The target is the toxin component of a bacterial toxin-antitoxin system.

Target sequence: MKYYDWNKEKNDLLKIERDISFEQVVIAIESGGLLEIVKHPNSRKYPNQKIYLVNIDNYVYLAPFVEDEEKIFLKTIIPSKKATRKYLFKGGDTK

Starting minibinder: DRVNRLAVRQEALFRRKYGPELRRRLRNAKTEEEFEEIINEARERFRRELRALLAAAGIDPDLITDEAYAEAFSDIELEYYYWWKDN

The predicted pose of the binder on its target:
Amino acid sequence: MKYYDWNKEKNDLLKIERDISFEQVVIAIESGGLLEIVKHPNSRKYPNQKIYLVNIDNYVYLAPFVEDEEKIFLKTIIPSKKATRKYLFKGGDTK
Amino acid sequence: DRVNRLAVRQEALFRRKYGPELRRRLRNAKTEEEFEEIINEARERFRRELRALLAAAGIDPDLITDEAYAEAFSDIELEYYYWWKDN
């Protein structure tokens, strides 16, 4: 079983600027909030990067990561309005 | 480590200094190819400035691989890709 790791200064900046943290991403993944894993859109330049799409408090975040045999390194956390609409409110007006 | 801290610092500096210009250019980009041209220029600028920041800190910039320089920019690239798709 692999462990999660990240840059501590980056996590601090995400907390200040976006009110989100890597700890919350990990909790979401482990508690049924993982929606999908996709490749980085520039897979030619970044062939080893994938992206977790995670639901945190009814909002979808993108968490790019790289992985080796021992760990998963989380790089950043990007909120996405369009992904939230697509994965949580697909088909428009869902109640 | 020192290299990772400087890379995060350069990321923040790059967003502040070049973010407005990058957004203006990307609003006019209609194709993935146009996006890629703009982002490739940004990546090269980021690399040059990160190399200068490392050198100023006493770290030989040539000890860092091309892959590592690209990886340091990858977060910016991903964020602007999704921003571009959304706008």

All structures and changes in binding described here are computed predictions, not measurements.

## Round 1

Problem: What does V8I+E71D+S74E, spanning binder helices 1 and 3, do to the starting design?

Solution: It is predicted to improve binding and is carried forward. Like the serine, E74 lies against target Y46 and hydrogen-bonds to Q49, but its negative charge adds a salt bridge to target K75. I8 extends its packing from target E9 to K10, while D71 gives up a hydrogen bond to target Q49. The new bridge may help, though no change is tested alone.

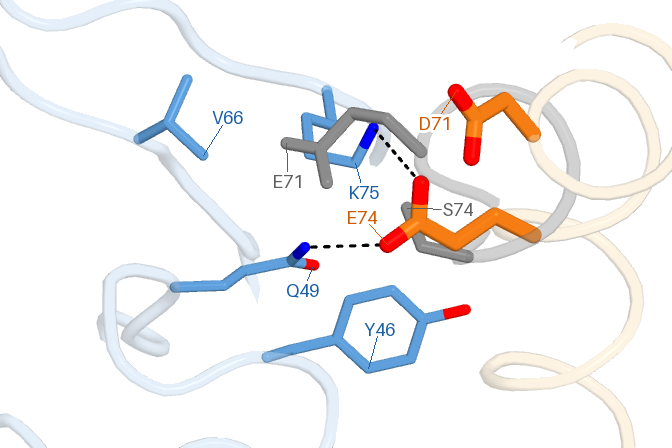
S74E and E71D near target Y46, Q49 and K75, with old side chains gray, new ones orange and target residues blue. These views use one predicted model apiece and draw its polar contacts as dashes; the text follows the consensus of the predictions, so the two can differ.

## Round 2

Problem: How does E11L+E79D+D86N compare with the best design so far?

Solution: It ranks far lower and is dropped. Beforehand, binder E11 (helix 1) and E79 (helix 3) form salt bridges with target K10 and R18 respectively, and D86 hydrogen-bonds to the target backbone at K81 and K82. The variant cannot be placed reliably, so its contacts are unknown.

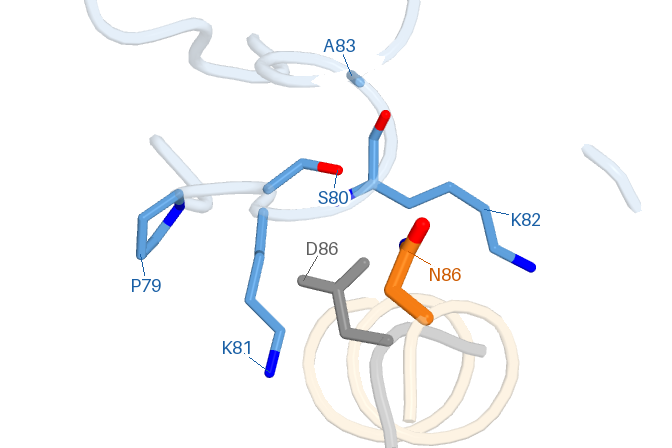
D86N overlaid on the earlier pose, near target S80, K81 and K82.

## Round 3

Problem: What follows from L78M+Y81R in helix 3?

Solution: The pair is predicted to impair binding and is discarded. M78 stays against target H40, P41 and P64 but trades I78 for I51. R81 rests on target P41, as the tyrosine does. Branched leucine and an aromatic ring may suit this largely nonpolar patch better than flexible chains.

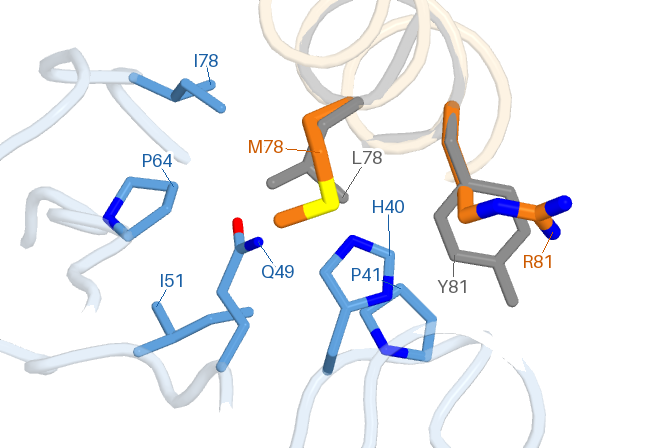
L78M and Y81R with target H40, P41, I51, P64 and I78.

## Round 4

Problem: R5N+E11D+E79D shortens three side chains. How does it fare?

Solution: It is a much poorer predicted binder and is set aside. N5 only grazes target E9, where the arginine packs, and D11 loses the bridge to target K10, perhaps for lack of reach. Binder D75 also parts from target K75. D79 still pairs with target R18, so the contacts give little reason to blame it.

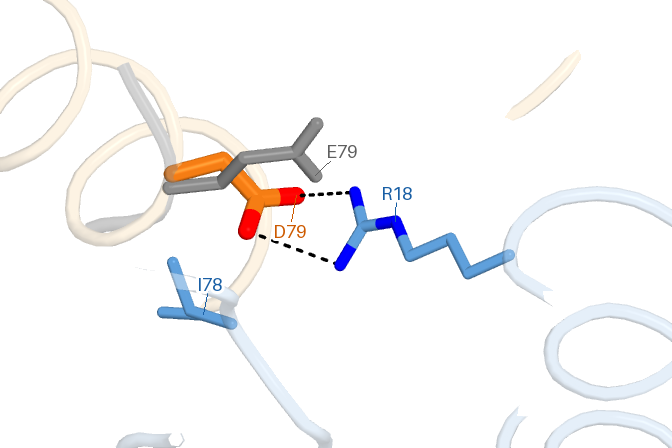
E79D beside target R18 and I78.

## Round 5

Problem: What is the effect of E11M+E74R?

Solution: It is predicted to diminish binding sharply and is not kept. M11 loses the bridge to target K10, and neighbouring helix 1 packing disappears. R74 gains contact with target H40 but sets a positive charge beside target K75, in place of a salt bridge. Either loss of charge pairing could matter.

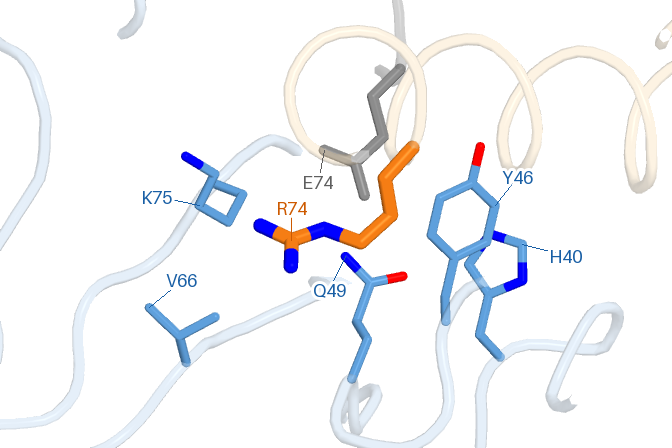
E74R among target H40, Y46, Q49 and K75.

## Round 6

Problem: Where does E11L+D86L rank?

Solution: It ranks far lower and is dropped. L11 cannot pair with target K10, and L86 exchanges hydrogen bonds to the target backbone for packing against target A83 and K86. The binder shifts, and its D75 loses target K75. Nonpolar contact seems a poor substitute for these polar links.

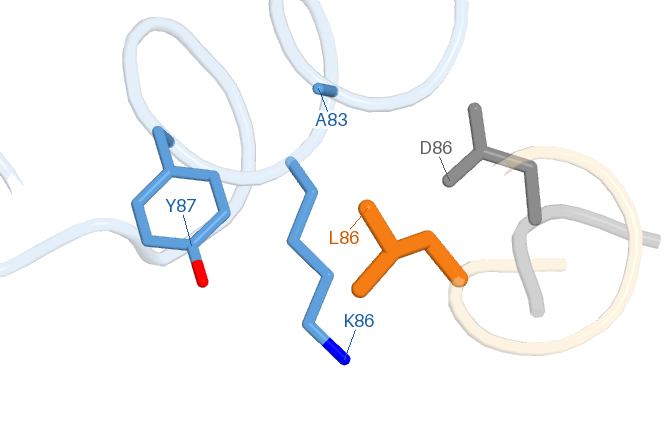
D86L near target A83, K86 and Y87, with the old binder overlaid on the new pose.

## Round 7

Problem: What happens with E79G+N87E, in helix 3 and the binder's tail?

Solution: The pair is predicted to be very damaging and is discarded. G79 loses the bridge to target R18 and most contact with I78, while E87 finds no lasting partner. The pose moves, again separating binder D75 from target K75. Glycine may also loosen helix 3.

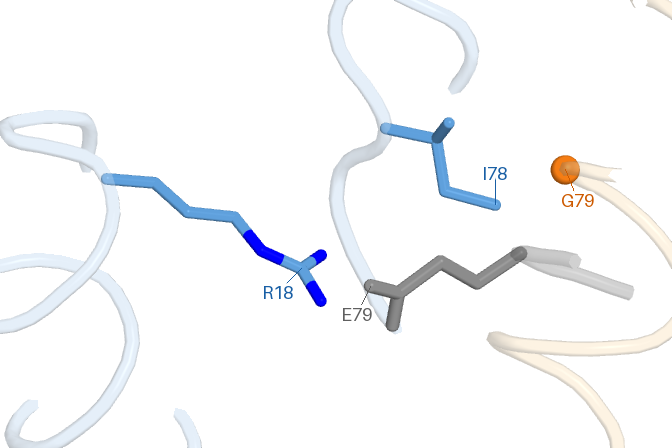
E79G beside target R18 and I78.

## Round 8

Problem: How does the design respond to R5H+D75T?

Solution: It becomes a far poorer predicted binder, so neither change stays. H5 hydrogen-bonds to target E9 instead of packing there. T75 still touches target T76 but lacks the aspartate's bridges to target K10 and K75. Leaving those lysines without this acid is a plausible cause.

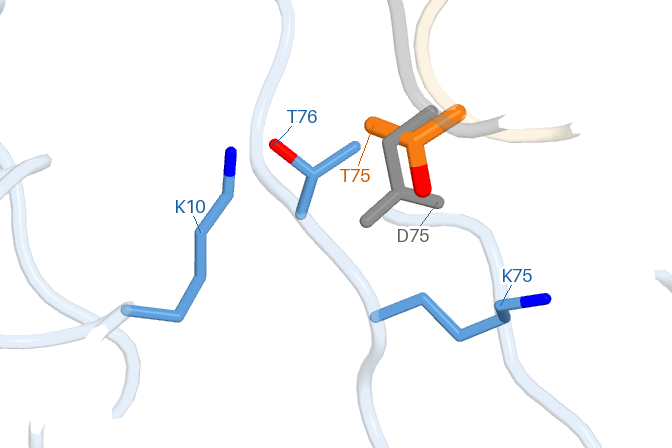
D75T with target K10, K75 and T76.

## Round 9

Problem: I8V+Y82V places a valine in helices 1 and 3. What results?

Solution: The pair is predicted to boost binding and gives the new best design so far. V8 keeps target E9 and K10 and adds L13. V82 retains target I78 but loses the tyrosine's contacts with P41, I51 and L62, while binder D86 gains a hydrogen bond to target S80. Smaller side chains may let the helices settle better, but neither change can be credited alone.

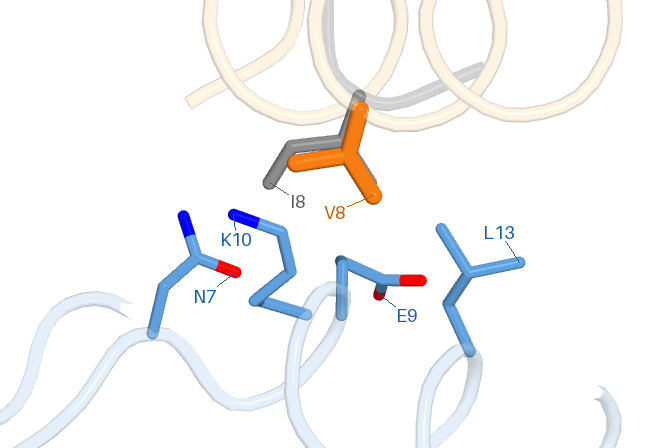
I8V near target E9, K10 and L13.

## Round 10

Problem: What does L22I+A70E, in helices 1 and 3, do?

Solution: It is predicted to be tolerated, ranking about the same, and is not adopted. Position 22 has no lasting target contact with either residue. E70 gains a salt bridge to target K45, so an extra charge pair need not bring a predicted benefit.

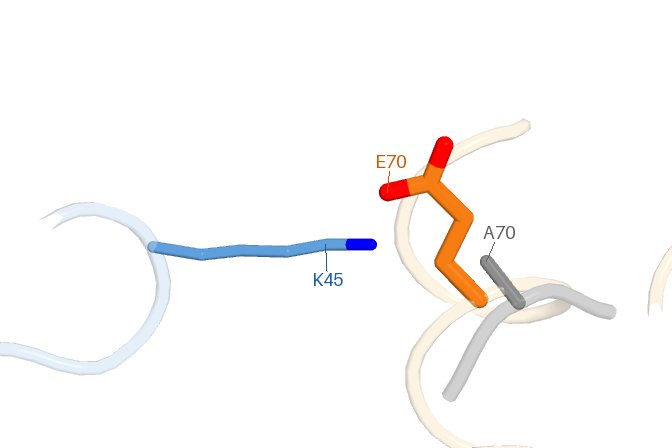
A70E beside target K45.

## Round 11

Problem: V8Y+E11W puts aromatic rings on helix 1. How does it compare?

Solution: It ranks far lower and is set aside. Y8 keeps target K10 but exchanges E9 and L13 for N7. W11 spreads over target K10, L13, L14 and R18 without the glutamate's salt bridge. Broader packing apparently does not compensate.

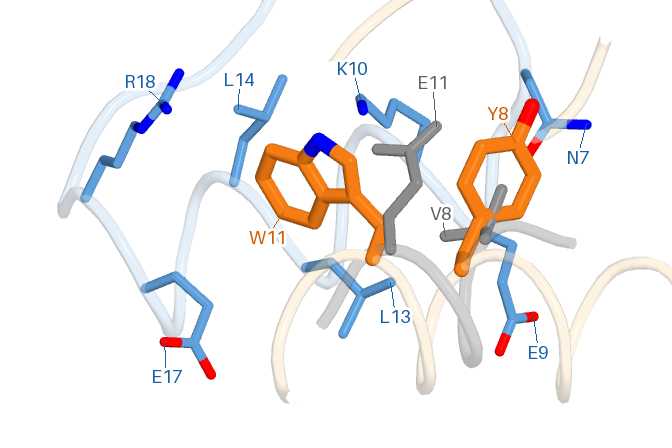
V8Y and W11 from the E11W change, with target N7, K10, L13, L14 and R18.

## Round 12

Problem: What comes of R5K+E79I+D86W?

Solution: The set is predicted to impair binding severely and is dropped. K5 preserves contact with target E9. I79 still meets target I78 but cannot pair with R18, and W86 holds target K82 while losing hydrogen bonds to S80 and K81. The missing acids are the likelier culprits.

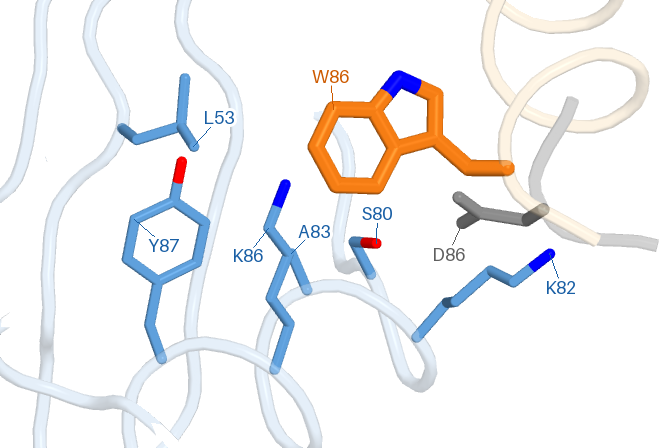
D86W near target S80, K82 and A83, with the old binder overlaid on the new pose.

## Round 13

Problem: How does A12M+D86T fare?

Solution: It is a poorer predicted binder and is not kept. M12, in helix 1, touches target L13 just as the alanine does. T86 leans on target K82 but loses the aspartate's hydrogen bonds, and binder V82 leaves target I78. The lost bonds, or extra bulk at position 12, may be responsible.

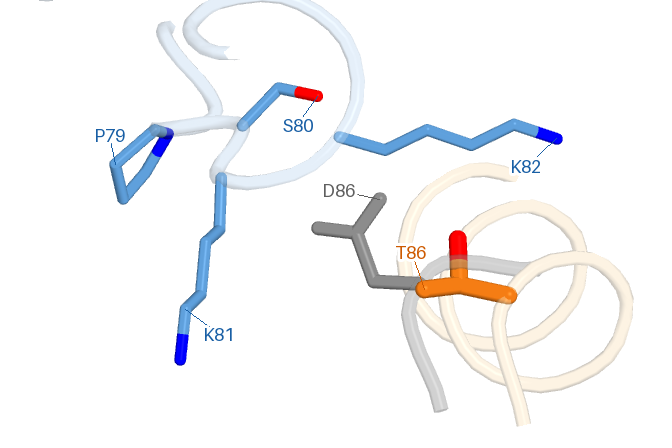
D86T beside target S80, K81 and K82.

## Round 14

Problem: What is the outcome of R15W+E79Y+Y81F?

Solution: It is predicted to diminish binding greatly and is discarded. W15 removes a helix 1 positive charge near target R18, and F81 stays on target P41. Y79, however, merely packs where the glutamate bridges to target R18, and binder D75 loses target K75. These losses probably outweigh any relief from repulsion.

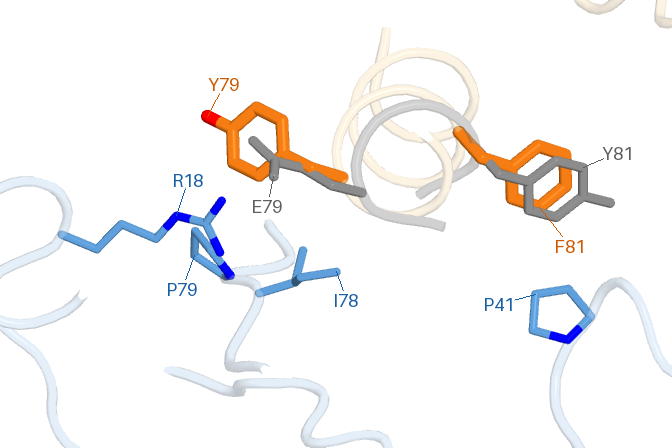
E79Y and Y81F with target R18, P41 and I78.

## Round 15

Problem: Where does I38V+L63S, in helix 2 and a loop, rank?

Solution: It ranks about level with the best design so far, which stays. Neither position has a stable target contact before or after, consistent with the neutral result.

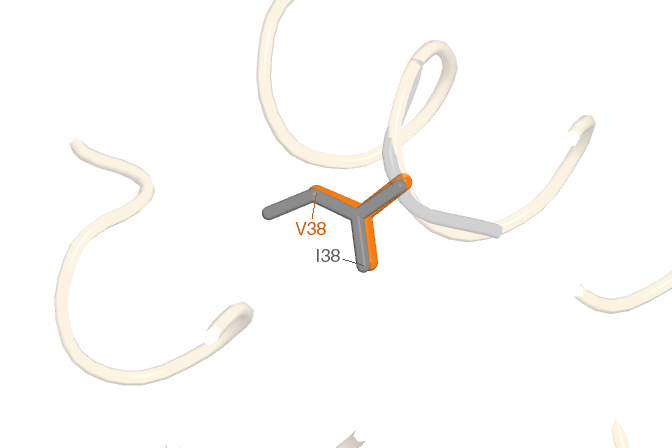
I38V, with no target residue near enough to draw.

## Round 16

Problem: What does D1S+A12G, at the binder's N terminus and in helix 1, do?

Solution: It is predicted to be advantageous and is kept. Position 1 has no persistent target contact either way. G12 only brushes target L13 and E17, whereas the alanine packs against L13. The contacts do not explain the gain.

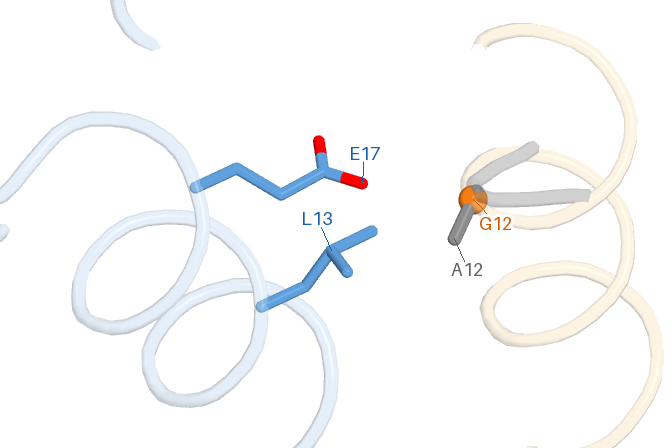
A12G near target L13 and E17.

## The resulting design

The overall best design carries D1S+A12G+E71D+S74E+Y82V, with position 8 back to valine. It is a far better predicted binder than the start, and its interface is modelled with confidence.

Final sequence: SRVNRLAVRQEGLFRRKYGPELRRRLRNAKTEEEFEEIINEARERFRRELRALLAAAGIDPDLITDEAYADAFEDIELEYYVWWKDN

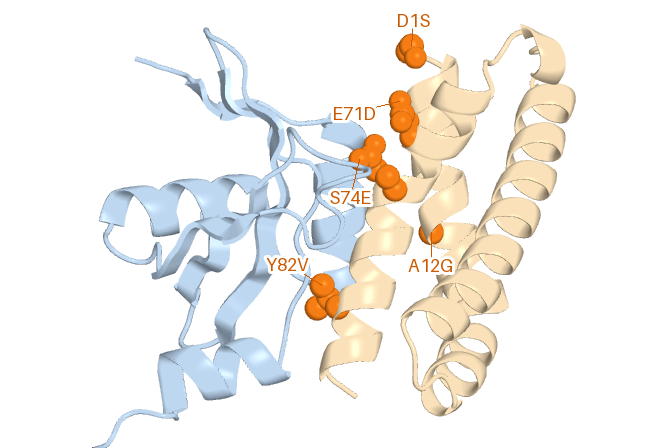
The final complex, with the target pale blue, the binder pale orange and side chains that differ from the start as orange spheres.

## What this target wants

The predictions favor acids facing the target's basic residues: binder E11 with target K10, E74 with target K75, D75 with both lysines, and E79 with target R18. They also favor binder D86, which hydrogen-bonds to the target loop at S80 and K81. Every variant replacing one of these acids ranks lower, although each carries other changes too.

For packing, they favor binder L78 against target H40, P41, I51, P64 and I78, with Y81 on target P41. The higher-ranking combinations have compact residues nearby: valine at binder positions 8 and 82, and glycine at 12.

The predictions argue against swapping the acids for neutral or bulky side chains, shortening binder E11, or placing a positive charge beside target K75.